Interviewer: The target is a Sel1 repeat family protein from Nitrospirota.

Target sequence: MPSMLAQMRISLVVALCTLPHAQAAWSQVIGEAAELDRLRARAEEAIGNDDPDGAALSMGRAALMAKQLSKSHRDDPAAAKLYQGAEPLFRAQEHGYRAIALFRRAGGQLPASSGVCGSLALAQGSLQQALVLLVPDEQAPADVRERTKKLREAADDWVTVVASMISDYQCP

Starting binder sequence: MTPEEAIKLLKKKIREETPDNMDLRAALFIILYILIILLENGFITPEEFIEKFEKFFEAVMANQ

The predicted pose of the binder on its target:
């Protein structure tokens, strides 16, 4: 057995080696959240530039990433819950953008096709899932609570958006 | 005004009045795009397009 001093040096080296590993893991988590926000911003930019297909693609990627984040954070229940609710919200937004893209390709024919209206029904279902899951938890960290509130506000807005689309597109 | 001028005007309004709220801006662009498709296919006039969007915009912004 090494001396007590040599044993302390070994422990310090192990601790120093683990510190860069923990910092790298924290940096990876921050990068994942930033990438998710970048995908959401990309979708907003795409629809503002008349590209509903690009918006749908970005939100589909955001939904898949939210699903992955919920699994990678299963040891952090507050974060996992946030991403479990975010996934169906982003899936709903993907379905809504896809409905617009389909409606545009049909030349705006009214009543809208079963494909358009089917996508809007999927968006409604996904929004109901999101509203069940996106409930602020008073025991969660403040940043998680604020993100949950913002995503829930987006879900509420999108319920109105999808209902307006169903009405204006004359879906059954 | 022309349909293209009306579209450009309302896109500018959305961007200028929602600079810090990406989700609200996206929701407003969706509503605008619903109306753009109707305008481009001749179902509404540019005047109807602007009027319908501005009423929706005011209602949404009053809830913010």

Designer: Every structure and binding effect here is computed, not measured.

Interviewer: The first mutant is p.Asp23Gly. In the binder's second helix, Asp23 forms a salt bridge with target Arg40 and rests against Ala154. What is the verdict: tighter, looser or the same binding?

Designer: Looser, by prediction, so the starting design remains the parent. No reliable bound arrangement emerges. Glycine cannot make the salt bridge, and its flexibility may also unsettle the helix.

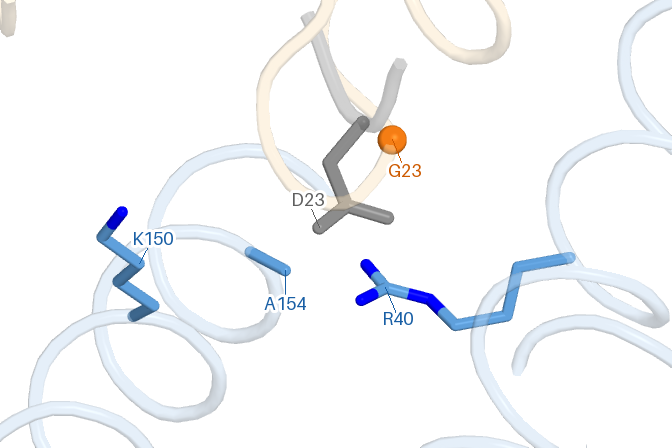
The p.Asp23Gly site, with the old side chain gray, the new residue orange, and target Arg40, Lys150 and Ala154 blue. The close-ups each come from a single predicted structure, whose polar contacts are dashed; the text follows the consensus of the predictions, so the two can differ.

Interviewer: On the same helix, Tyr33 touches target Ile47, Pro52 and Ile100, and hydrogen-bonds to Arg104 and the Asp50 backbone. Does p.Tyr33Arg compromise recognition?

Designer: Yes, predicted recognition suffers, and the mutant cannot be placed with confidence. A flexible, charged chain is probably a poor substitute for a ring in this partly hydrophobic site.

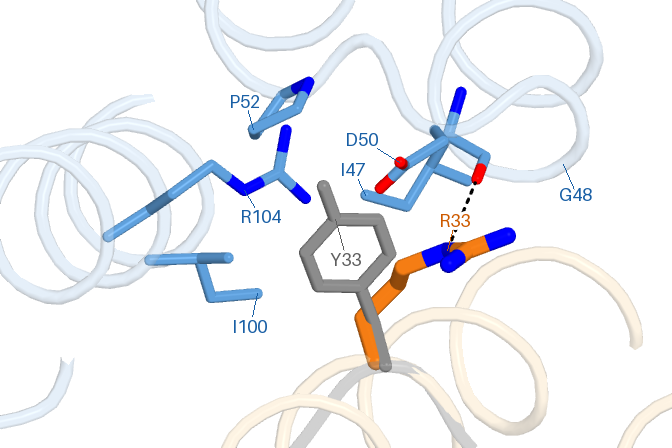
Mutation p.Tyr33Arg among target Ile47, Asp50, Pro52, Ile100 and Arg104.

Interviewer: Phe56, in the binder's third helix, has no lasting contact with the target. Does p.Phe56Lys favour or disfavour binding?

Designer: It favours binding in the model, and this mutant becomes the parent. Lys56 hydrogen-bonds to target Ser164 and forms a salt bridge with Asp168. Its amino group apparently exploits polar partners that phenylalanine cannot use.

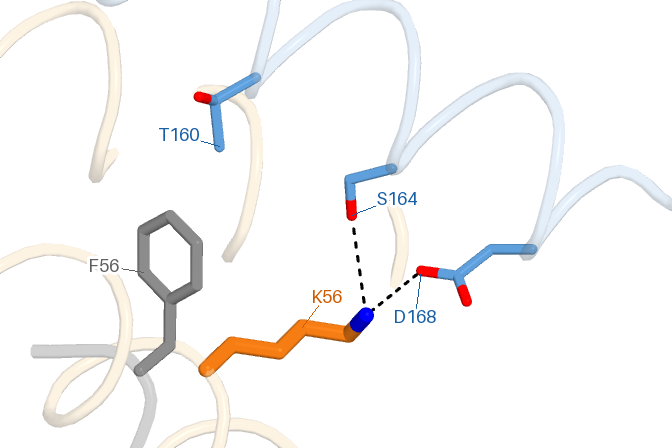
Mutation p.Phe56Lys with target Thr160, Ser164 and Asp168.

Interviewer: Back in the second helix, Ile37 lies against target Phe103 and Arg104. Is the binder improved by p.Ile37Tyr?

Designer: It appears not; predicted binding worsens greatly. Tyrosine keeps target Phe103 and hydrogen-bonds to the Gly108 backbone, but leaves Arg104. Binder Tyr33 also loses its bond to the target's Asp50 backbone. The larger ring may disturb the neighbouring fit.

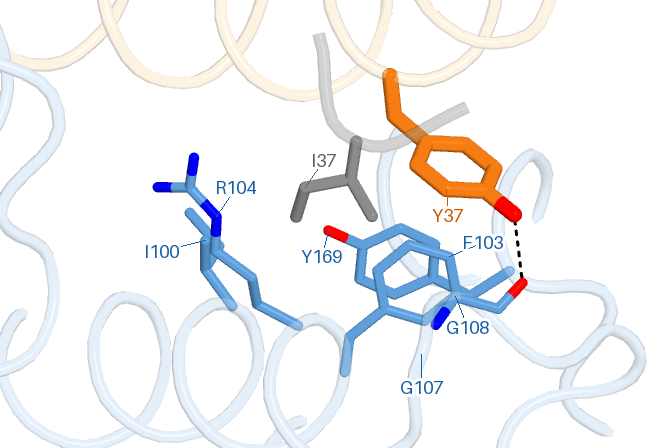
Mutation p.Ile37Tyr with target Phe103, Arg104 and Gly108.

Interviewer: Its neighbour Ile36 only grazes target Asp50. Would p.Ile36Leu bind more weakly than the parent, or more strongly?

Designer: Probably neither; the predictions are roughly equal, and Ile36 stays. Leucine finds no persistent partner, although binder Phe43 picks up target Leu110. Position 36 seems too peripheral for this conservative swap to matter.

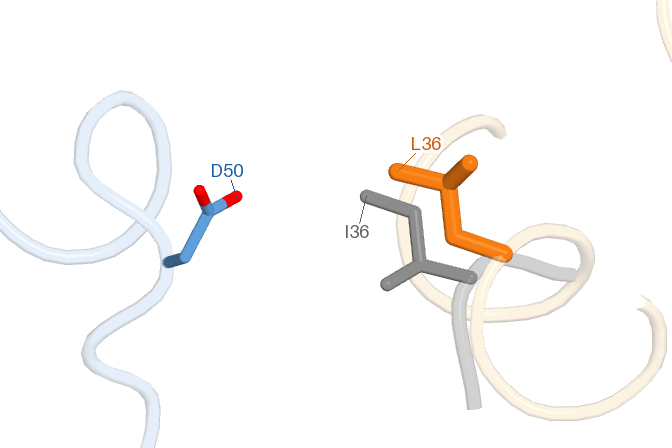
Mutation p.Ile36Leu beside target Asp50.

Interviewer: Ala27, also in the second helix, scarcely reaches target Val161. Would p.Ala27Leu compromise the binder's hold?

Designer: Unlikely; the hold is predicted to tighten, and Leu27 joins Lys56 in the parent. Leucine reaches target Asp157, plausibly filling space that alanine leaves empty. Elsewhere, the binder's Ile34 backbone gains a hydrogen bond to target Tyr169, while binder Lys11 lets go of target Gly48 and Asp50.

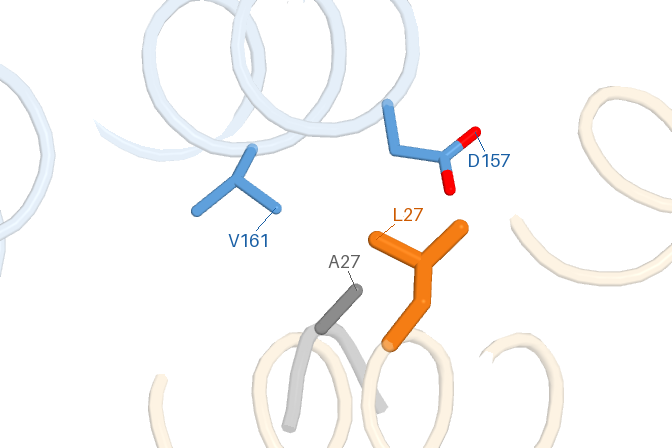
Mutation p.Ala27Leu with target Asp157 and Val161.

Interviewer: In a binder loop, Phe43 lies along target Gly108, Gln109 and Leu110. Is binding tighter, looser or the same with p.Phe43Tyr?

Designer: Looser, as modelled. Of those partners, tyrosine retains only Gly108. Its added hydroxyl may be hard to accommodate where the plain ring sits.

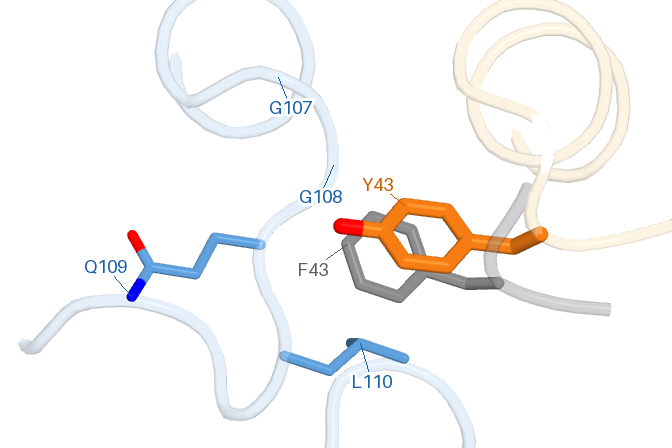
Mutation p.Phe43Tyr with target Gly108, Gln109 and Leu110.

Interviewer: In this parent, binder Tyr33 contacts target Ile47 and Ile100 and hydrogen-bonds to Asp50. Does p.Tyr33Gly compromise recognition?

Designer: Yes, recognition is expected to weaken. Glycine maintains none of those contacts, and the binder shifts, with its Leu38 and Phe43 leaving target Leu110. That suggests the ring helps seat the helix.

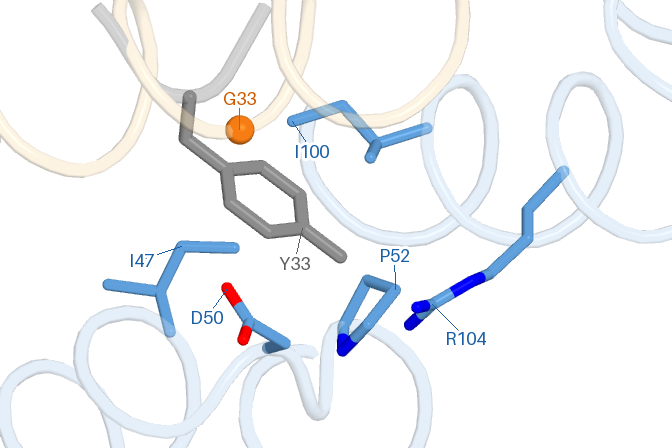
Mutation p.Tyr33Gly with target Ile47, Asp50 and Ile100.

Interviewer: Late in the second helix, Asn41 sits against Gly107 in a target loop. Does p.Asn41Leu favour binding or disfavour it?

Designer: It strongly disfavours predicted binding. Leucine touches target Gly107 and Gly108, but binder Ile37 loses target Arg104, and binder Leu38 loses target Leu110. A hydrophobic side chain may be ill suited to the loop's polar backbone.

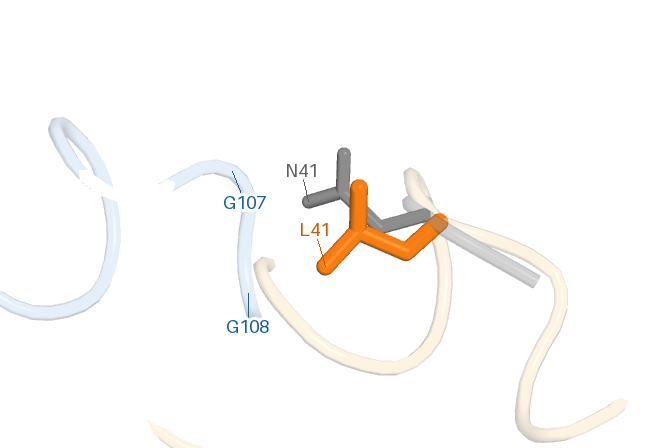
Mutation p.Asn41Leu beside target Gly107 and Gly108.

Interviewer: Take binder Tyr33 again, with its contacts to target Ile47, Asp50 and Ile100. Is p.Tyr33Leu an improvement?

Designer: It appears not; computed binding is much worse. Leucine meets target Ile47, Pro52 and Ile100, but cannot hydrogen-bond to Asp50. Hydrophobic contact alone seems insufficient here.

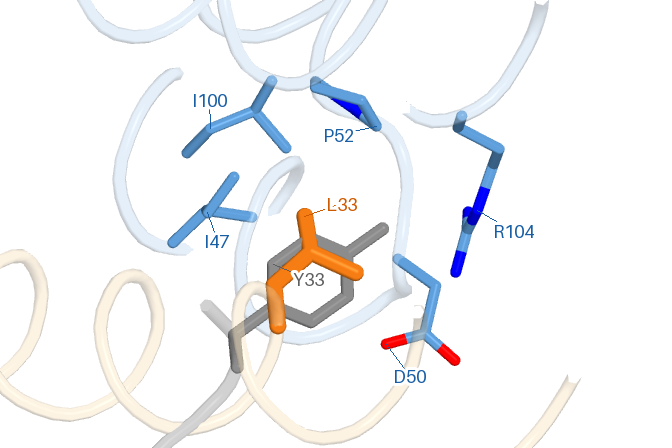
Mutation p.Tyr33Leu among target Ile47, Asp50, Pro52 and Ile100.

Interviewer: In the current parent, binder Asp23 lies near the similarly charged target Glu44. Would p.Asp23Gln bind more weakly or more strongly?

Designer: Probably neither; predicted binding is about equal, so Asp23 stays. Glutamine just brushes target Glu153, Ala154 and Asp157. Removing the charge may ease repulsion while forfeiting possible attraction to target Arg40. Unlike glycine, glutamine also suits a helix.

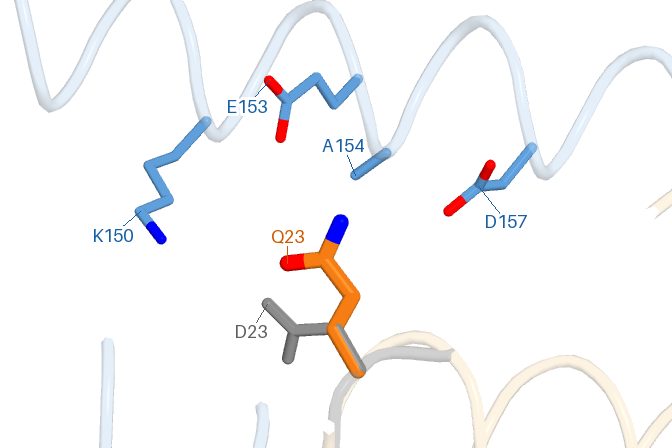
Mutation p.Asp23Gln with target Glu153, Ala154 and Asp157.

Interviewer: Would p.Asn41Asp, where the binder's amide meets target Gly107, compromise the hold?

Designer: Yes, severely, according to the prediction. Aspartate makes only glancing contact with target Gly107 and Gly108. It is nearly asparagine's size, so charge near backbone carbonyls, or loss of a hydrogen-bond donor, may be responsible. Together with the leucine result, this points to a need for neutral polarity.

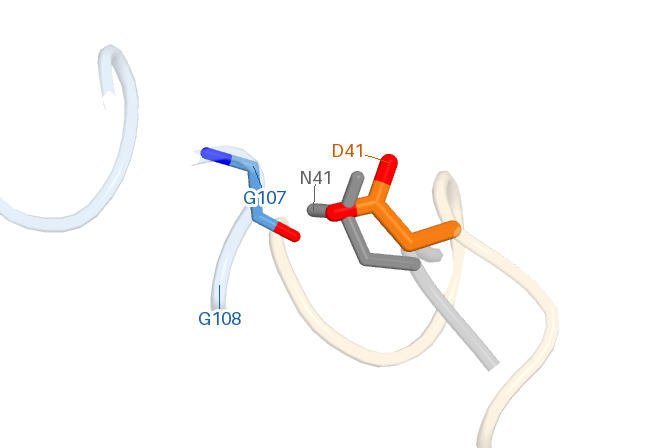
Mutation p.Asn41Asp beside target Gly107 and Gly108.

Interviewer: Mutation p.Tyr33Lys replaces the ring that touches target Ile47 and Ile100 and bonds to Asp50. Tighter, looser or the same?

Designer: Much looser, the model suggests. Lysine forms a salt bridge with target Asp50 and touches Gly48, but abandons the isoleucines. A charge pair apparently cannot replace tyrosine's combination of ring and hydroxyl. The contacts don't explain why lysine and leucine cost more than glycine.

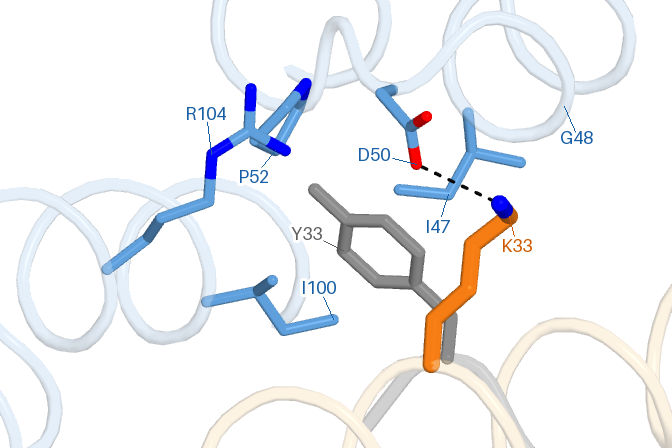
Mutation p.Tyr33Lys with target Ile47, Gly48, Asp50 and Ile100.

Interviewer: Midway along the second helix, Ile30 touches target Trp158 and Val161. Does p.Ile30Phe compromise recognition?

Designer: No, predicted recognition improves greatly, and Phe30 is carried into the parent. The ring keeps those partners and adds target Gly96, Tyr97, Ile100 and Met165, probably filling a hydrophobic pocket between helices more completely. Binder Lys11 also regains target Gly48 and Asp50, though binder Tyr33 loses its hydrogen bond to that aspartate.

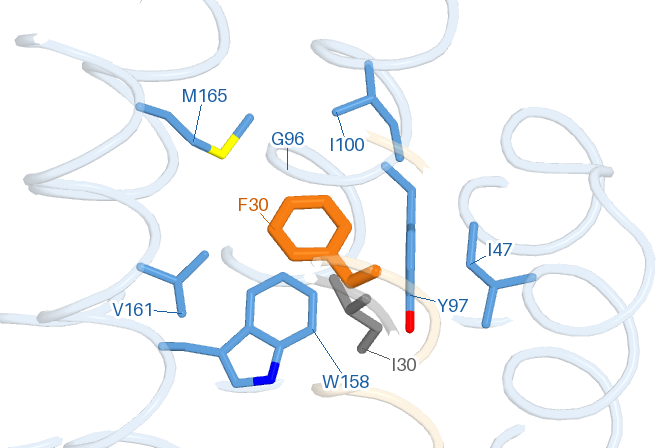
Mutation p.Ile30Phe among target Gly96, Tyr97, Ile100, Trp158, Val161 and Met165.

Interviewer: Early in that binder helix, Arg25 lies against target Glu44 and forms a salt bridge with it. Does p.Arg25Leu favour or disfavour binding?

Designer: It is predicted to disfavour binding heavily. Leucine still touches target Glu44, but the salt bridge is gone, as is binder Lys11's bond to target Gly48. Leaving a carboxylate beside a nonpolar group is probably costly.

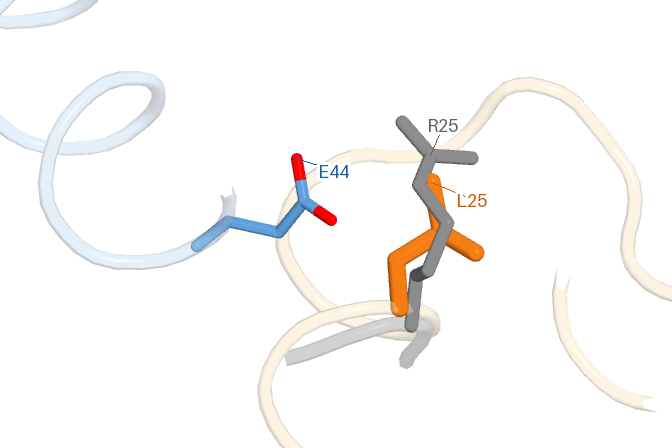
Mutation p.Arg25Leu beside target Glu44.

Interviewer: Ile34, in the second helix, contacts target Met165. Does p.Ile34Met improve the binder?

Designer: It appears not; predicted binding hardly changes, and Ile34 stays. Methionine keeps target Met165 and adds Tyr169, to which its backbone also hydrogen-bonds. However, binder Lys11 loses target Gly48 and Asp50, so gains and losses may cancel.

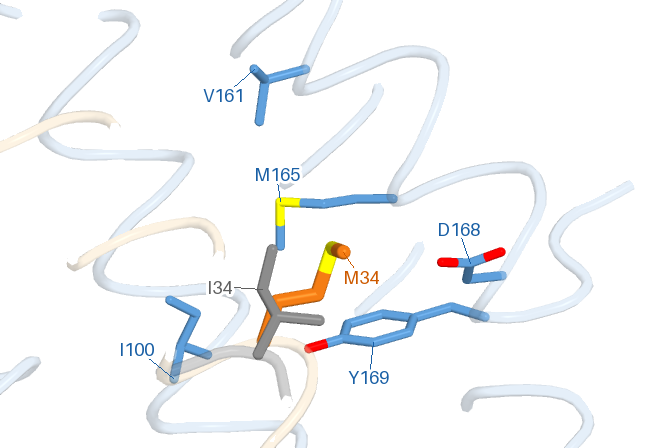
Mutation p.Ile34Met with target Met165 and Tyr169.

Interviewer: Return to binder Arg25 and its salt bridge with target Glu44. Would p.Arg25Lys bind more weakly than the parent, or more strongly?

Designer: More weakly, by prediction. Lysine stays against target Glu44 but makes no salt bridge, despite its charge. Arginine's reach and broad guanidinium group probably matter, while the retained charge may explain why lysine costs less than leucine.

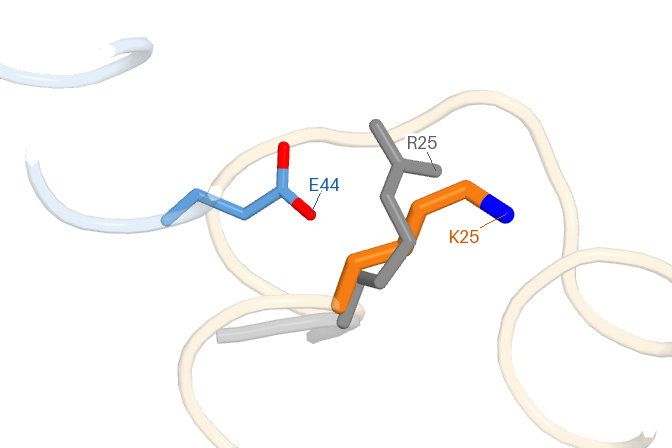
Mutation p.Arg25Lys beside target Glu44.

Interviewer: Binder Ile37 now nestles against target Ile100, Phe103 and Arg104. Would p.Ile37Leu compromise the hold?

Designer: Unlikely; the modelled hold stays about the same, and the parent is kept. Leucine has the same partners, although surrounding contacts change, including loss of binder Glu40's salt bridge with target Arg104. The site seems to accept a similarly sized aliphatic chain far more readily than tyrosine.

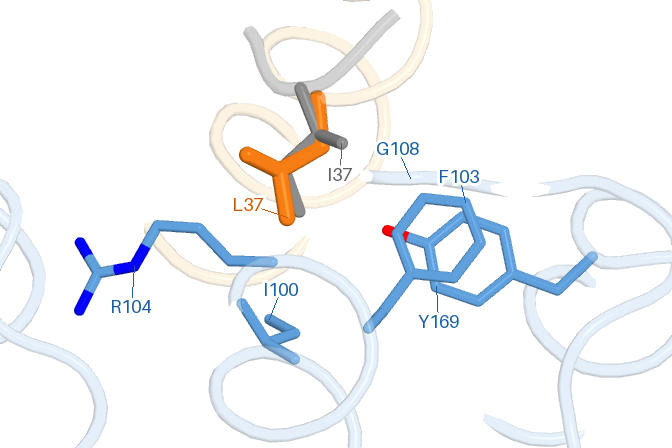
Mutation p.Ile37Leu with target Ile100, Phe103 and Arg104.

Interviewer: Which design comes out best overall?

Designer: The one combining p.Ala27Leu, p.Ile30Phe and p.Phe56Lys. Its predicted binding is far better than the starting design's, and its interface is modelled with confidence.

Final binder sequence: MTPEEAIKLLKKKIREETPDNMDLRALLFFILYILIILLENGFITPEEFIEKFEKKFEAVMANQ

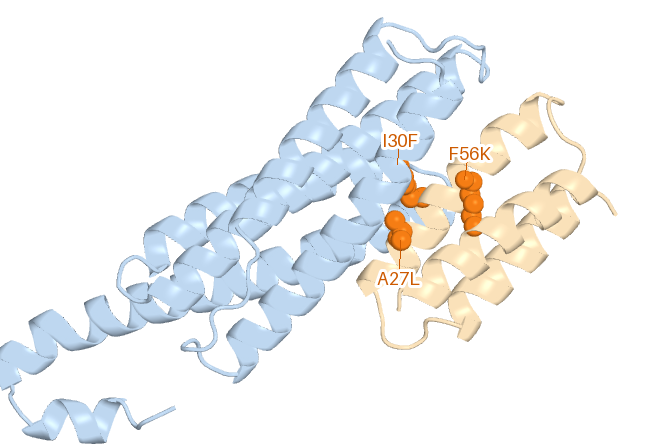
The whole final complex, with the target pale blue, the binder pale orange and the side chains that differ from the start as orange spheres.

Interviewer: What does this target want from a binder?

Designer: The predictions favour a helix with a well-filled hydrophobic centre. Binder Phe30 supplies a ring for the pocket around target Tyr97, Ile100 and Trp158, with binder Leu27 covering target Asp157, Trp158 and Val161. Binder Tyr33 outperforms every replacement tried, combining contact with target Ile47, Pro52 and Ile100 with a hydrogen bond, in the final design to target Arg104. Binder positions 34 and 37 suit medium-sized hydrophobic chains.

Around that centre, they favour matched polar groups: binder Arg25 against target Glu44, binder Lys56 within reach of target Ser164 and Asp168, though those contacts do not persist in the final model, and the neutral binder Asn41 beside target Gly107.

On the binder, they argue against glycine at 23, tyrosine at 37 or 43, leucine or aspartate at 41, and leucine or even lysine at 25.